A glutamate sits at the heart of this site, and lysines from the binder reach in to pair with its charge. The target is an ABM domain-containing protein, possibly just one domain of it, and the binder is a nanobody. Every structure and binding effect here is predicted; nothing has been measured.

Here is the target: MLFRFVLWNLADSKTTIEELRRYLRDESVDQFEEVRGVRFKAWISDEVTERWGAVYLWESAEAARQELPSRARELIGKEPDVGEEFDVEATIEAHSRSRSSRAAGLPSSRSV

And here is our starting nanobody: EVQLVESGGGLVKPGGSLRLSCAASGFTLSNYLTAWFRQAPGKEREFVSKIKIIGKTGYADSVKGRFTISRDNAKNSLYLQMNSLRAEDTAVYYCARFSNNFLNPQPIWGQGTLVTVSS

The predicted pose of the binder on its target:
Amino acid sequence: MLFRFVLWNLADSKTTIEELRRYLRDESVDQFEEVRGVRFKAWISDEVTERWGAVYLWESAEAARQELPSRARELIGKEPDVGEEFDVEATIEAHSRSRSSRAAGLPSSRSV
Amino acid sequence: EVQLVESGGGLVKPGGSLRLSCAASGFTLSNYLTAWFRQAPGKEREFVSKIKIIGKTGYADSVKGRFTISRDNAKNSLYLQMNSLRAEDTAVYYCARFSNNFLNPQPIWGQGTLVTVSS
């Protein structure tokens, strides 16, 4: 099992966090539901510092090498500034309650 | 030595305007992501506005349409035009420069300038 994260610095880019959030809400989640071998993905950002990225939990290194939908790369116009991979030693699933405020994993706020 | 010095704060009535200035020294302001933050008494410092290296701007929702960030590269200065001021805009306003090491984009802060909006 492989953990990967990617991060773009947008400080020198014309693409904004707001544009990427719009793309995420309108398009990205559905495209990623068809990717094989991904156990978990989170889209991540820090709007104040102009950083956008994703973290992945892959079933295997082979799954992690498949060609992915690359709309963020296309919209930003460059490769991620950081891409790191780690072997996963262990995972746990936290107990969660089924409630509307927590059920979807949707972005709920912008942080500074 | 890298420094940011804010000025232009003061007392103003609701609906009024102020223009804040931030003079940068020891670095070229347009080579960095720079921003205005504010801190009201008893509250955490909060984001107000930013300008990217490429010049694109961003605003907190609470100030959109009322505040305008700009920079003057010849004067190496950052500005915040504040219009339609409200009592809740009362705060110390800080200029910030973020590190280009974006894995640890720690800001450097100015000393701040006080804006008081009161009847």

We number sequentially along each chain, without an antibody scheme. That glutamate is the target's E50, and its partners are the binder's K50 and K52. Throughout, the mutated residues belong to the binder, and the residues they touch belong to the target. We compare each trial with the best design so far, the parent sequence.

We begin with K56I in CDR2 and L103T in CDR3. K56 hydrogen-bonds to the backbone of target K14 and rests against T16, while L103 touches V82. Predicted affinity is higher, and both mutations carry forward. I56 now lies against K14, T103 has no steady partner, and binder F102 loses its backbone hydrogen bond to target R51. These contacts do not readily explain the gain.

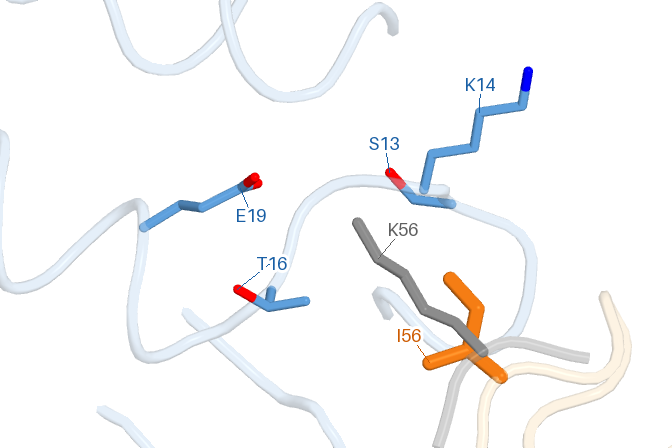
K56I beside target S13, K14, T16 and E19, with the old side chain gray, the new one orange and target residues blue. In every panel, a dashed line is a polar contact in that particular model; the text counts only contacts that most of the models share.

Trial 2 pairs I54M in CDR2 with F98Y in CDR3. I54 lies along target S13 and K14, and F98 covers T49. The calculation disfavors the pair. It cannot place this binder reliably, so we have no new contacts to read. A more flexible chain or an added hydroxyl might disturb the fit.

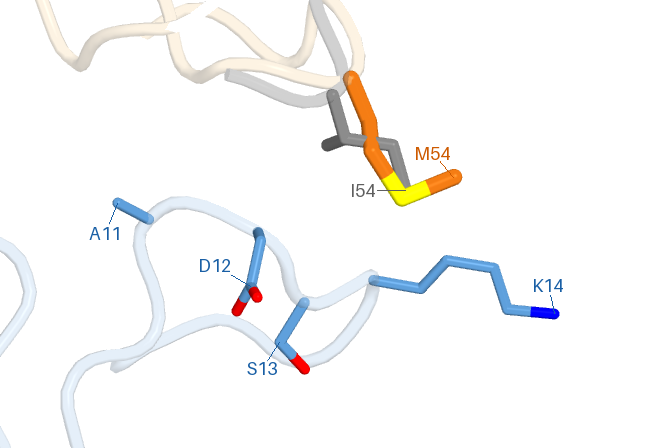
I54M beside target A11, D12, S13 and K14.

Next come L33S in CDR1 and F102R in CDR3. L33 touches target T49 and E50, while F102 occupies a patch formed by L7, W8, N9, R51, D81 and V82. Predicted affinity is far lower, and the binding geometry is uncertain. Both mutations remove hydrophobic surface, and the arginine may also be repelled by target R51.

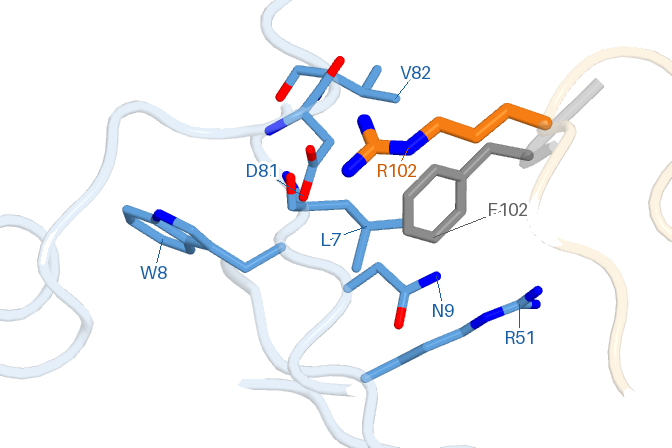
F102R, overlaid on the parent's pose, with target L7, W8, N9, R51, D81 and V82.

Trial 4 combines I53R with F102Y, on that same patch. I53, in CDR2, touches target A11 and D12, and its backbone hydrogen-bonds to that of A11. This variant is expected to be a much weaker binder. No dependable complex emerges; perhaps one or both larger side chains are hard to accommodate.

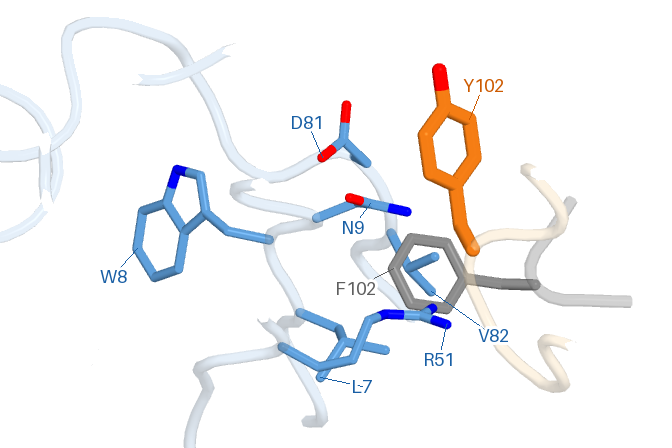
F102Y among target L7, W8, N9, R51, D81 and V82.

In trial 5, I56D replaces the isoleucine against target K14, and F102V replaces the ring on the L7 patch. The calculation favors this variant, which becomes the parent sequence. D56 only grazes S13 and K14. V102 keeps most of the ring's contacts and restores the backbone hydrogen bond to R51. A compact side chain may let the backbone settle against the target's strand, though we cannot credit either mutation alone.

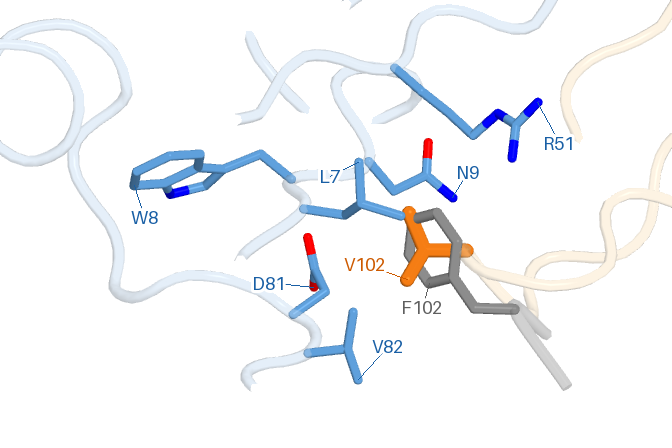
F102V among target L7, W8, N9, R51, D81 and V82.

Now consider K50R with V102Y. Besides its salt bridge to target E50, K50 hydrogen-bonds to the backbone of E47; V102 sits as we just saw. Predicted affinity falls sharply, and the model finds no convincing arrangement. Arginine keeps the charge, so its different shape, the tyrosine's bulk, or both may be responsible.

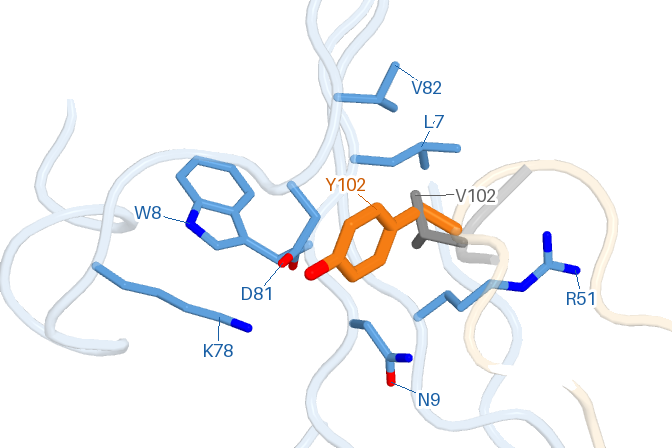
V102Y, overlaid on the parent's pose, with target L7, W8, N9, R51, K78, D81 and V82.

Trial 7 makes K50Q and F98W, changing the lysine that holds target E47 and E50 and the ring over T49. We get a much lower predicted affinity. Q50 hydrogen-bonds to E50, but the salt bridge and the E47 bond are gone. W98 spreads onto V48, while the binder's framework residue F47 loses its contact there. Lost charge pairing is a likely cost, possibly compounded by crowding.

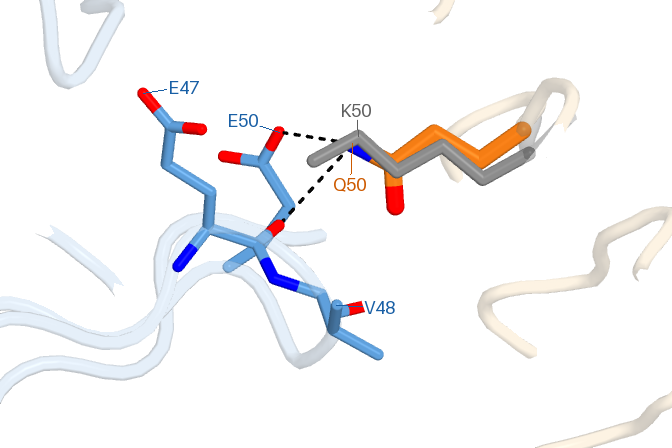
K50Q beside target E47, V48 and E50.

Trial 8 brings I54T and D56I. In the parent sequence, I54 rests on target D12, S13 and K14, while D56 hardly reaches that loop. The result is expected to be a stronger binder, and we keep both mutations. T54 hydrogen-bonds to the backbone of S13, and I56 lies against K14 and T16. Plausibly, threonine suits the exposed backbone while isoleucine covers the nonpolar parts of those side chains.

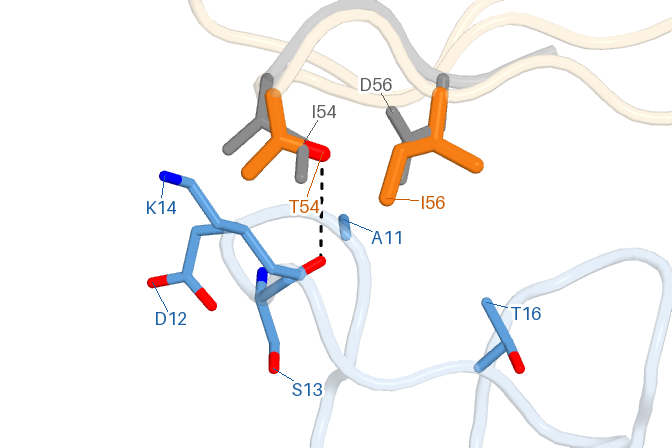
I54T and D56I along target A11, D12, S13, K14 and T16.

From this new parent sequence we try K50T and I56L, altering the partners of target E47 and E50 and of K14 and T16, respectively. Predicted affinity is lower. T50 scarcely meets E50, and L56 keeps K14 but loses T16. Threonine seems a poor substitute for a long, charged side chain, although leucine's different branching may contribute.

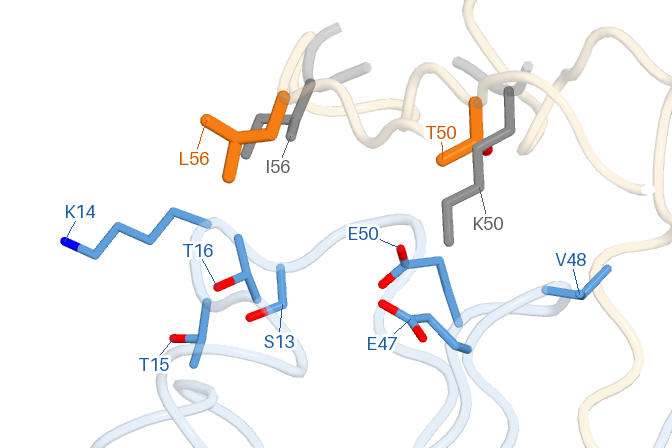
I56L and K50T with target S13, K14, T15, T16, E47, V48 and E50.

Trial 10 changes both lysines at target E50, through K50V and K52L. K52 also touches A11 and hydrogen-bonds to the backbones of L10, S13 and T15. The calculation strongly disfavors this variant and gives no trustworthy placement. Hydrocarbon side chains can supply neither salt bridges nor hydrogen bonds, which probably accounts for the loss.

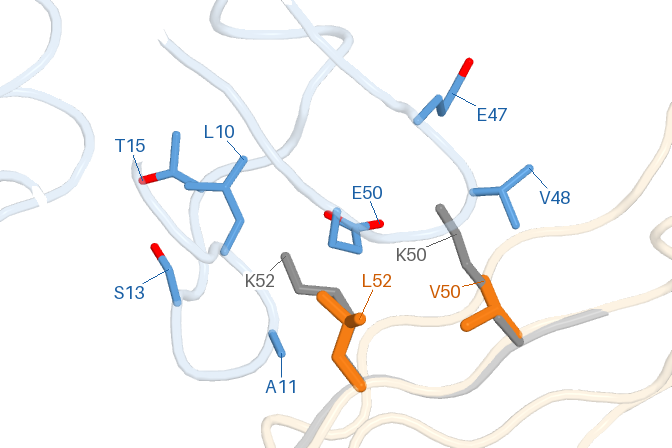
K52L and K50V, overlaid on the parent's pose, with target L10, A11, S13, T15, E47, V48 and E50.

What about L33E with F98Q? Both original residues lie against target T49, and L33 also meets E50. Predicted affinity is much lower, with the complex left unresolved. We can infer that T49 loses its hydrophobic cover, and that a new negative charge near E50 is unwelcome.

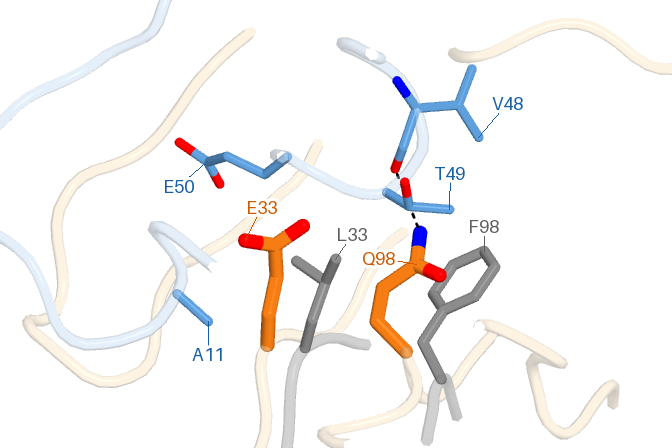
L33E and F98Q near target A11, V48, T49 and E50.

Trial 12 restores two starting residues with T54I and T103L. T54 touches target D12 and bonds to the S13 backbone, and T103 by now touches V82. Predicted affinity is essentially unchanged, so the parent sequence stays. I54 gives up the hydrogen bond and lies on S13 and K14, while L103 reaches F5 as well as V82. Either both positions are tolerant, or the effects cancel.

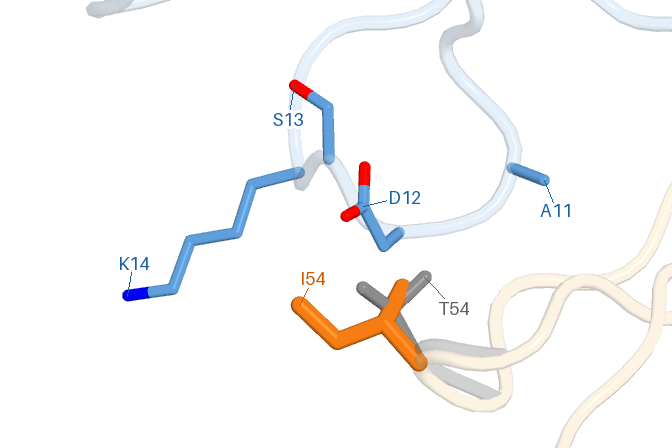
T54I beside target A11, D12, S13 and K14.

Then we have G58D in CDR2 and P105A in CDR3. G58 has no lasting contact, whereas P105 sits against target T49 and R51. The calculation has no real preference, and neither mutation is kept. A105 retains both partners. D58 comes near the like charge of target E47, while binder K50 gains a hydrogen bond to the V48 backbone, which might offset any repulsion.

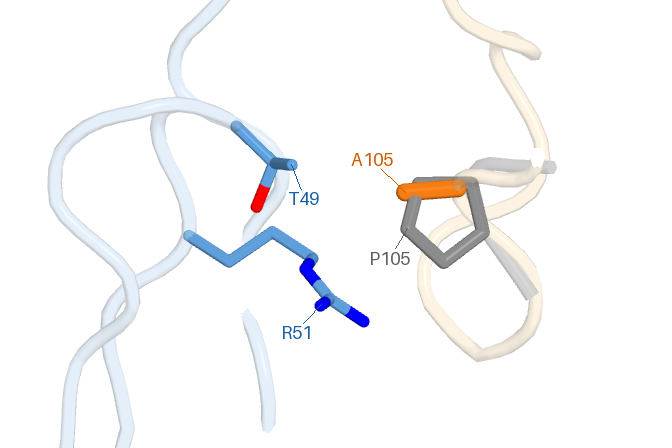
P105A beside target T49 and R51.

Trial 14 joins K50H to V102Y, replacing the lysine at target E47 and E50 and the valine on the L7 patch. This is expected to be a weaker binder. H50 touches E50 and bonds to the V48 backbone, but forms no salt bridge. Y102 keeps the backbone bond to R51 yet loses L7 and W8. Either loss could explain the result.

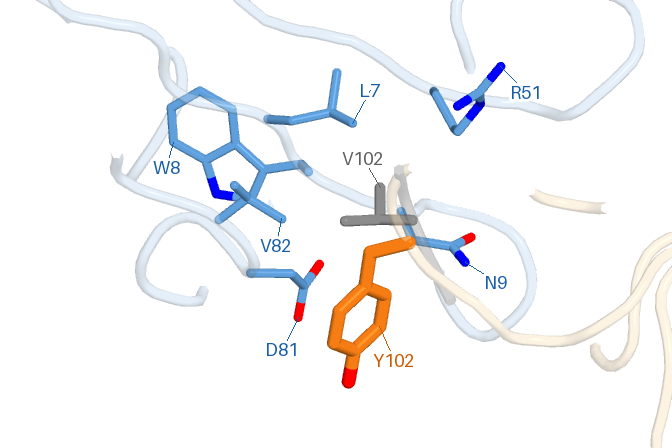
V102Y among target L7, W8, N9, R51, D81 and V82.

In trial 15, the mutations are I56D and N100Y. I56 covers target K14 and T16, and N100, in CDR3, makes a backbone hydrogen bond to N9. Predicted affinity comes out lower. Yet D56 forms a salt bridge with K14, and Y100 adds hydrogen bonds to D12 and K78. Binder T54 does lose its bond to S13, and the new polar contacts may not repay the cost of shedding water.

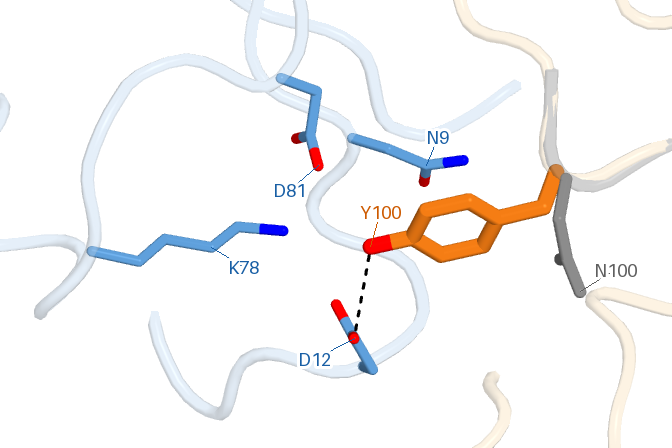
N100Y near target N9, D12, K78 and D81.

Trial 16 takes L33K, at the leucine against target T49 and E50, together with I56Y, at the isoleucine against K14 and T16. The pair is heavily disfavored by the calculation. K33 forms a salt bridge with E50 and bonds to the V48 backbone, and Y56 touches only T16. Meanwhile, binder K50 and T54 lose their bonds to the target backbone, and F47 leaves target V48. The new interactions seem to come at the expense of established ones.

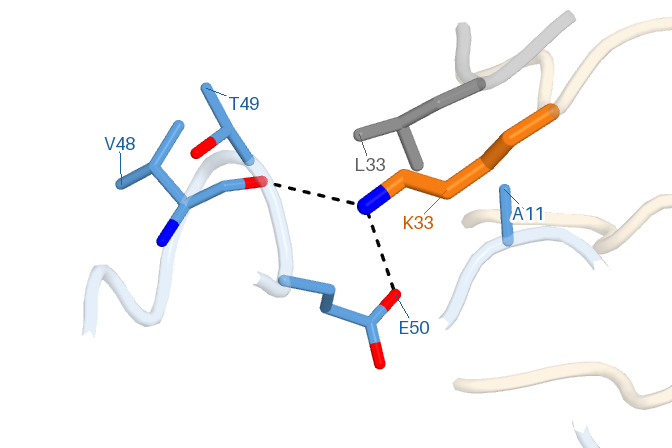
L33K near target A11, V48, T49 and E50.

With K50F and V102W, we put aromatic rings in place of the lysine at target E47 and E50 and the valine on the L7 patch. A far weaker binder is predicted, with no reliable docked structure. Phenylalanine cannot form the salt bridge, and tryptophan may be too large for the patch.

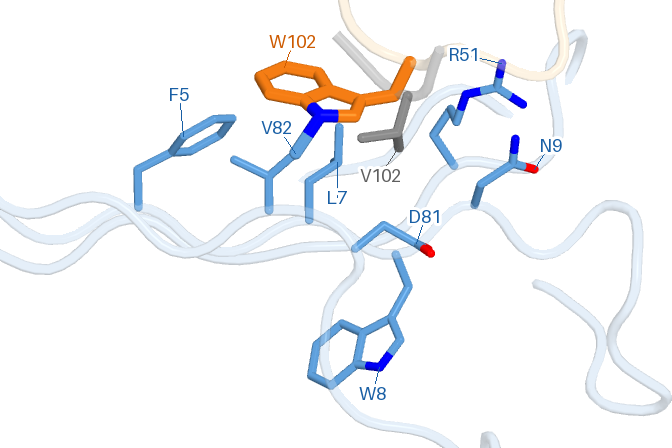
V102W among target F5, L7, W8, N9, R51, D81 and V82.

Trial 18 stays within CDR3, with N100W and V102D. These positions make backbone hydrogen bonds to target N9 and R51, respectively, and V102 covers the L7 patch. Predicted affinity drops a long way. W100 leans on N9 and D12, D102 merely brushes R51, and both backbone bonds disappear. Aspartate is probably ill suited to a spot between hydrophobic side chains and the acidic D81, though the tryptophan may share the blame.

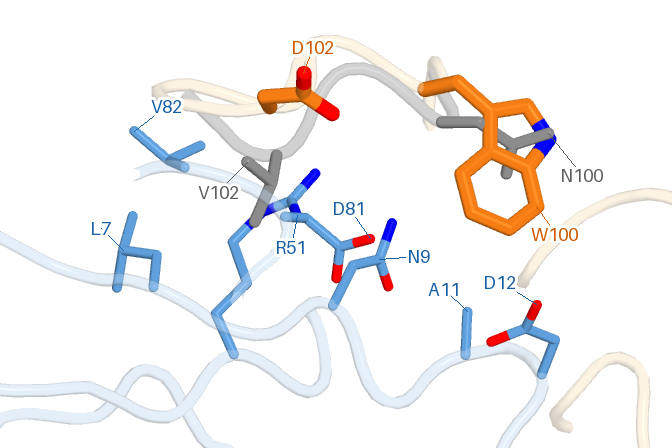
V102D and N100W with target L7, N9, A11, D12, R51, D81 and V82.

Trial 19 introduces L33H and P105Y. L33 touches target T49 and E50, and P105 touches T49 and R51. The calculation disfavors the change. H33 keeps its neighbors, adds A11 and bonds to the V48 backbone, but Y105 loses T49, and binder T54 loses its bond to S13. The larger rings may shift the surrounding interface.

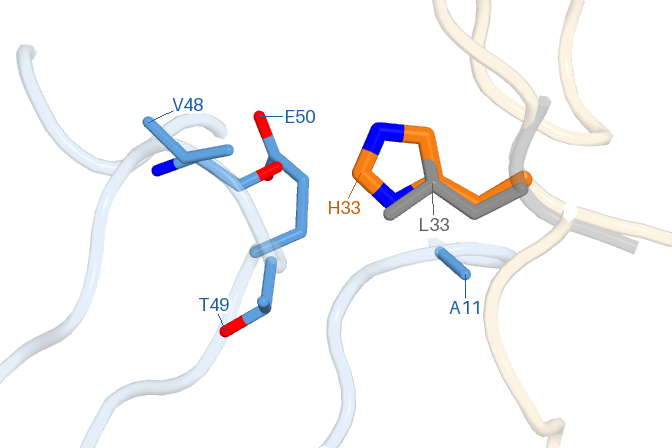
L33H near target A11, V48, T49 and E50.

The best design overall is therefore the one from trial 8. It differs from the start by I54T, K56I, F102V and L103T, its predicted affinity is far higher, and its interface is modelled with confidence.

Here is its sequence: EVQLVESGGGLVKPGGSLRLSCAASGFTLSNYLTAWFRQAPGKEREFVSKIKITGITGYADSVKGRFTISRDNAKNSLYLQMNSLRAEDTAVYYCARFSNNVTNPQPIWGQGTLVTVSS

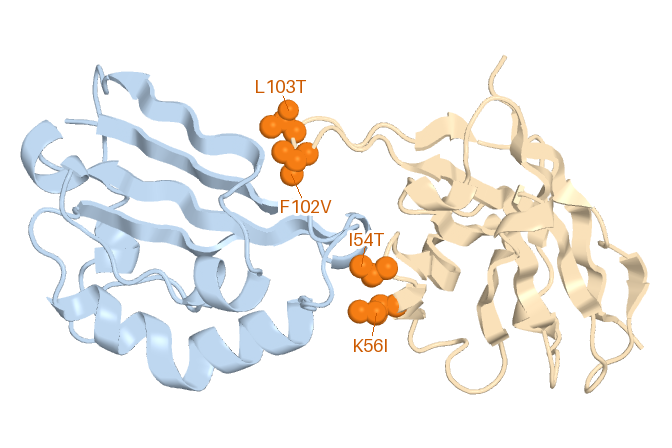
The whole final complex, with the target pale blue, the binder pale orange and the side chains that differ from the start as orange spheres.

So what does this target want from a binder? The predictions favor lysines at binder positions 50 and 52, pairing with target E50 while bonding to nearby backbone. They favor hydrophobic L33, F47 and F98 around target V48 and T49. Along the target loop from A11 to T16, the favored design has I53 pairing backbone with backbone, threonine at 54, where isoleucine may also serve, and isoleucine at 56. In CDR3, the preference is for a compact, nonpolar valine at 102, with backbone bonds from binder positions 100 and 102 to target N9 and R51. Positions 58 and 103 appear more forgiving, as does 105 if it stays small.

Because the mutations come in pairs, each single-position preference is an inference. Still, the predictions argue against replacing the lysines, putting polar residues at 33, or placing a charge or a large ring at 102. And they give us reason to be wary of any new salt bridge that costs the binder its existing hydrogen bonds to the target's backbone.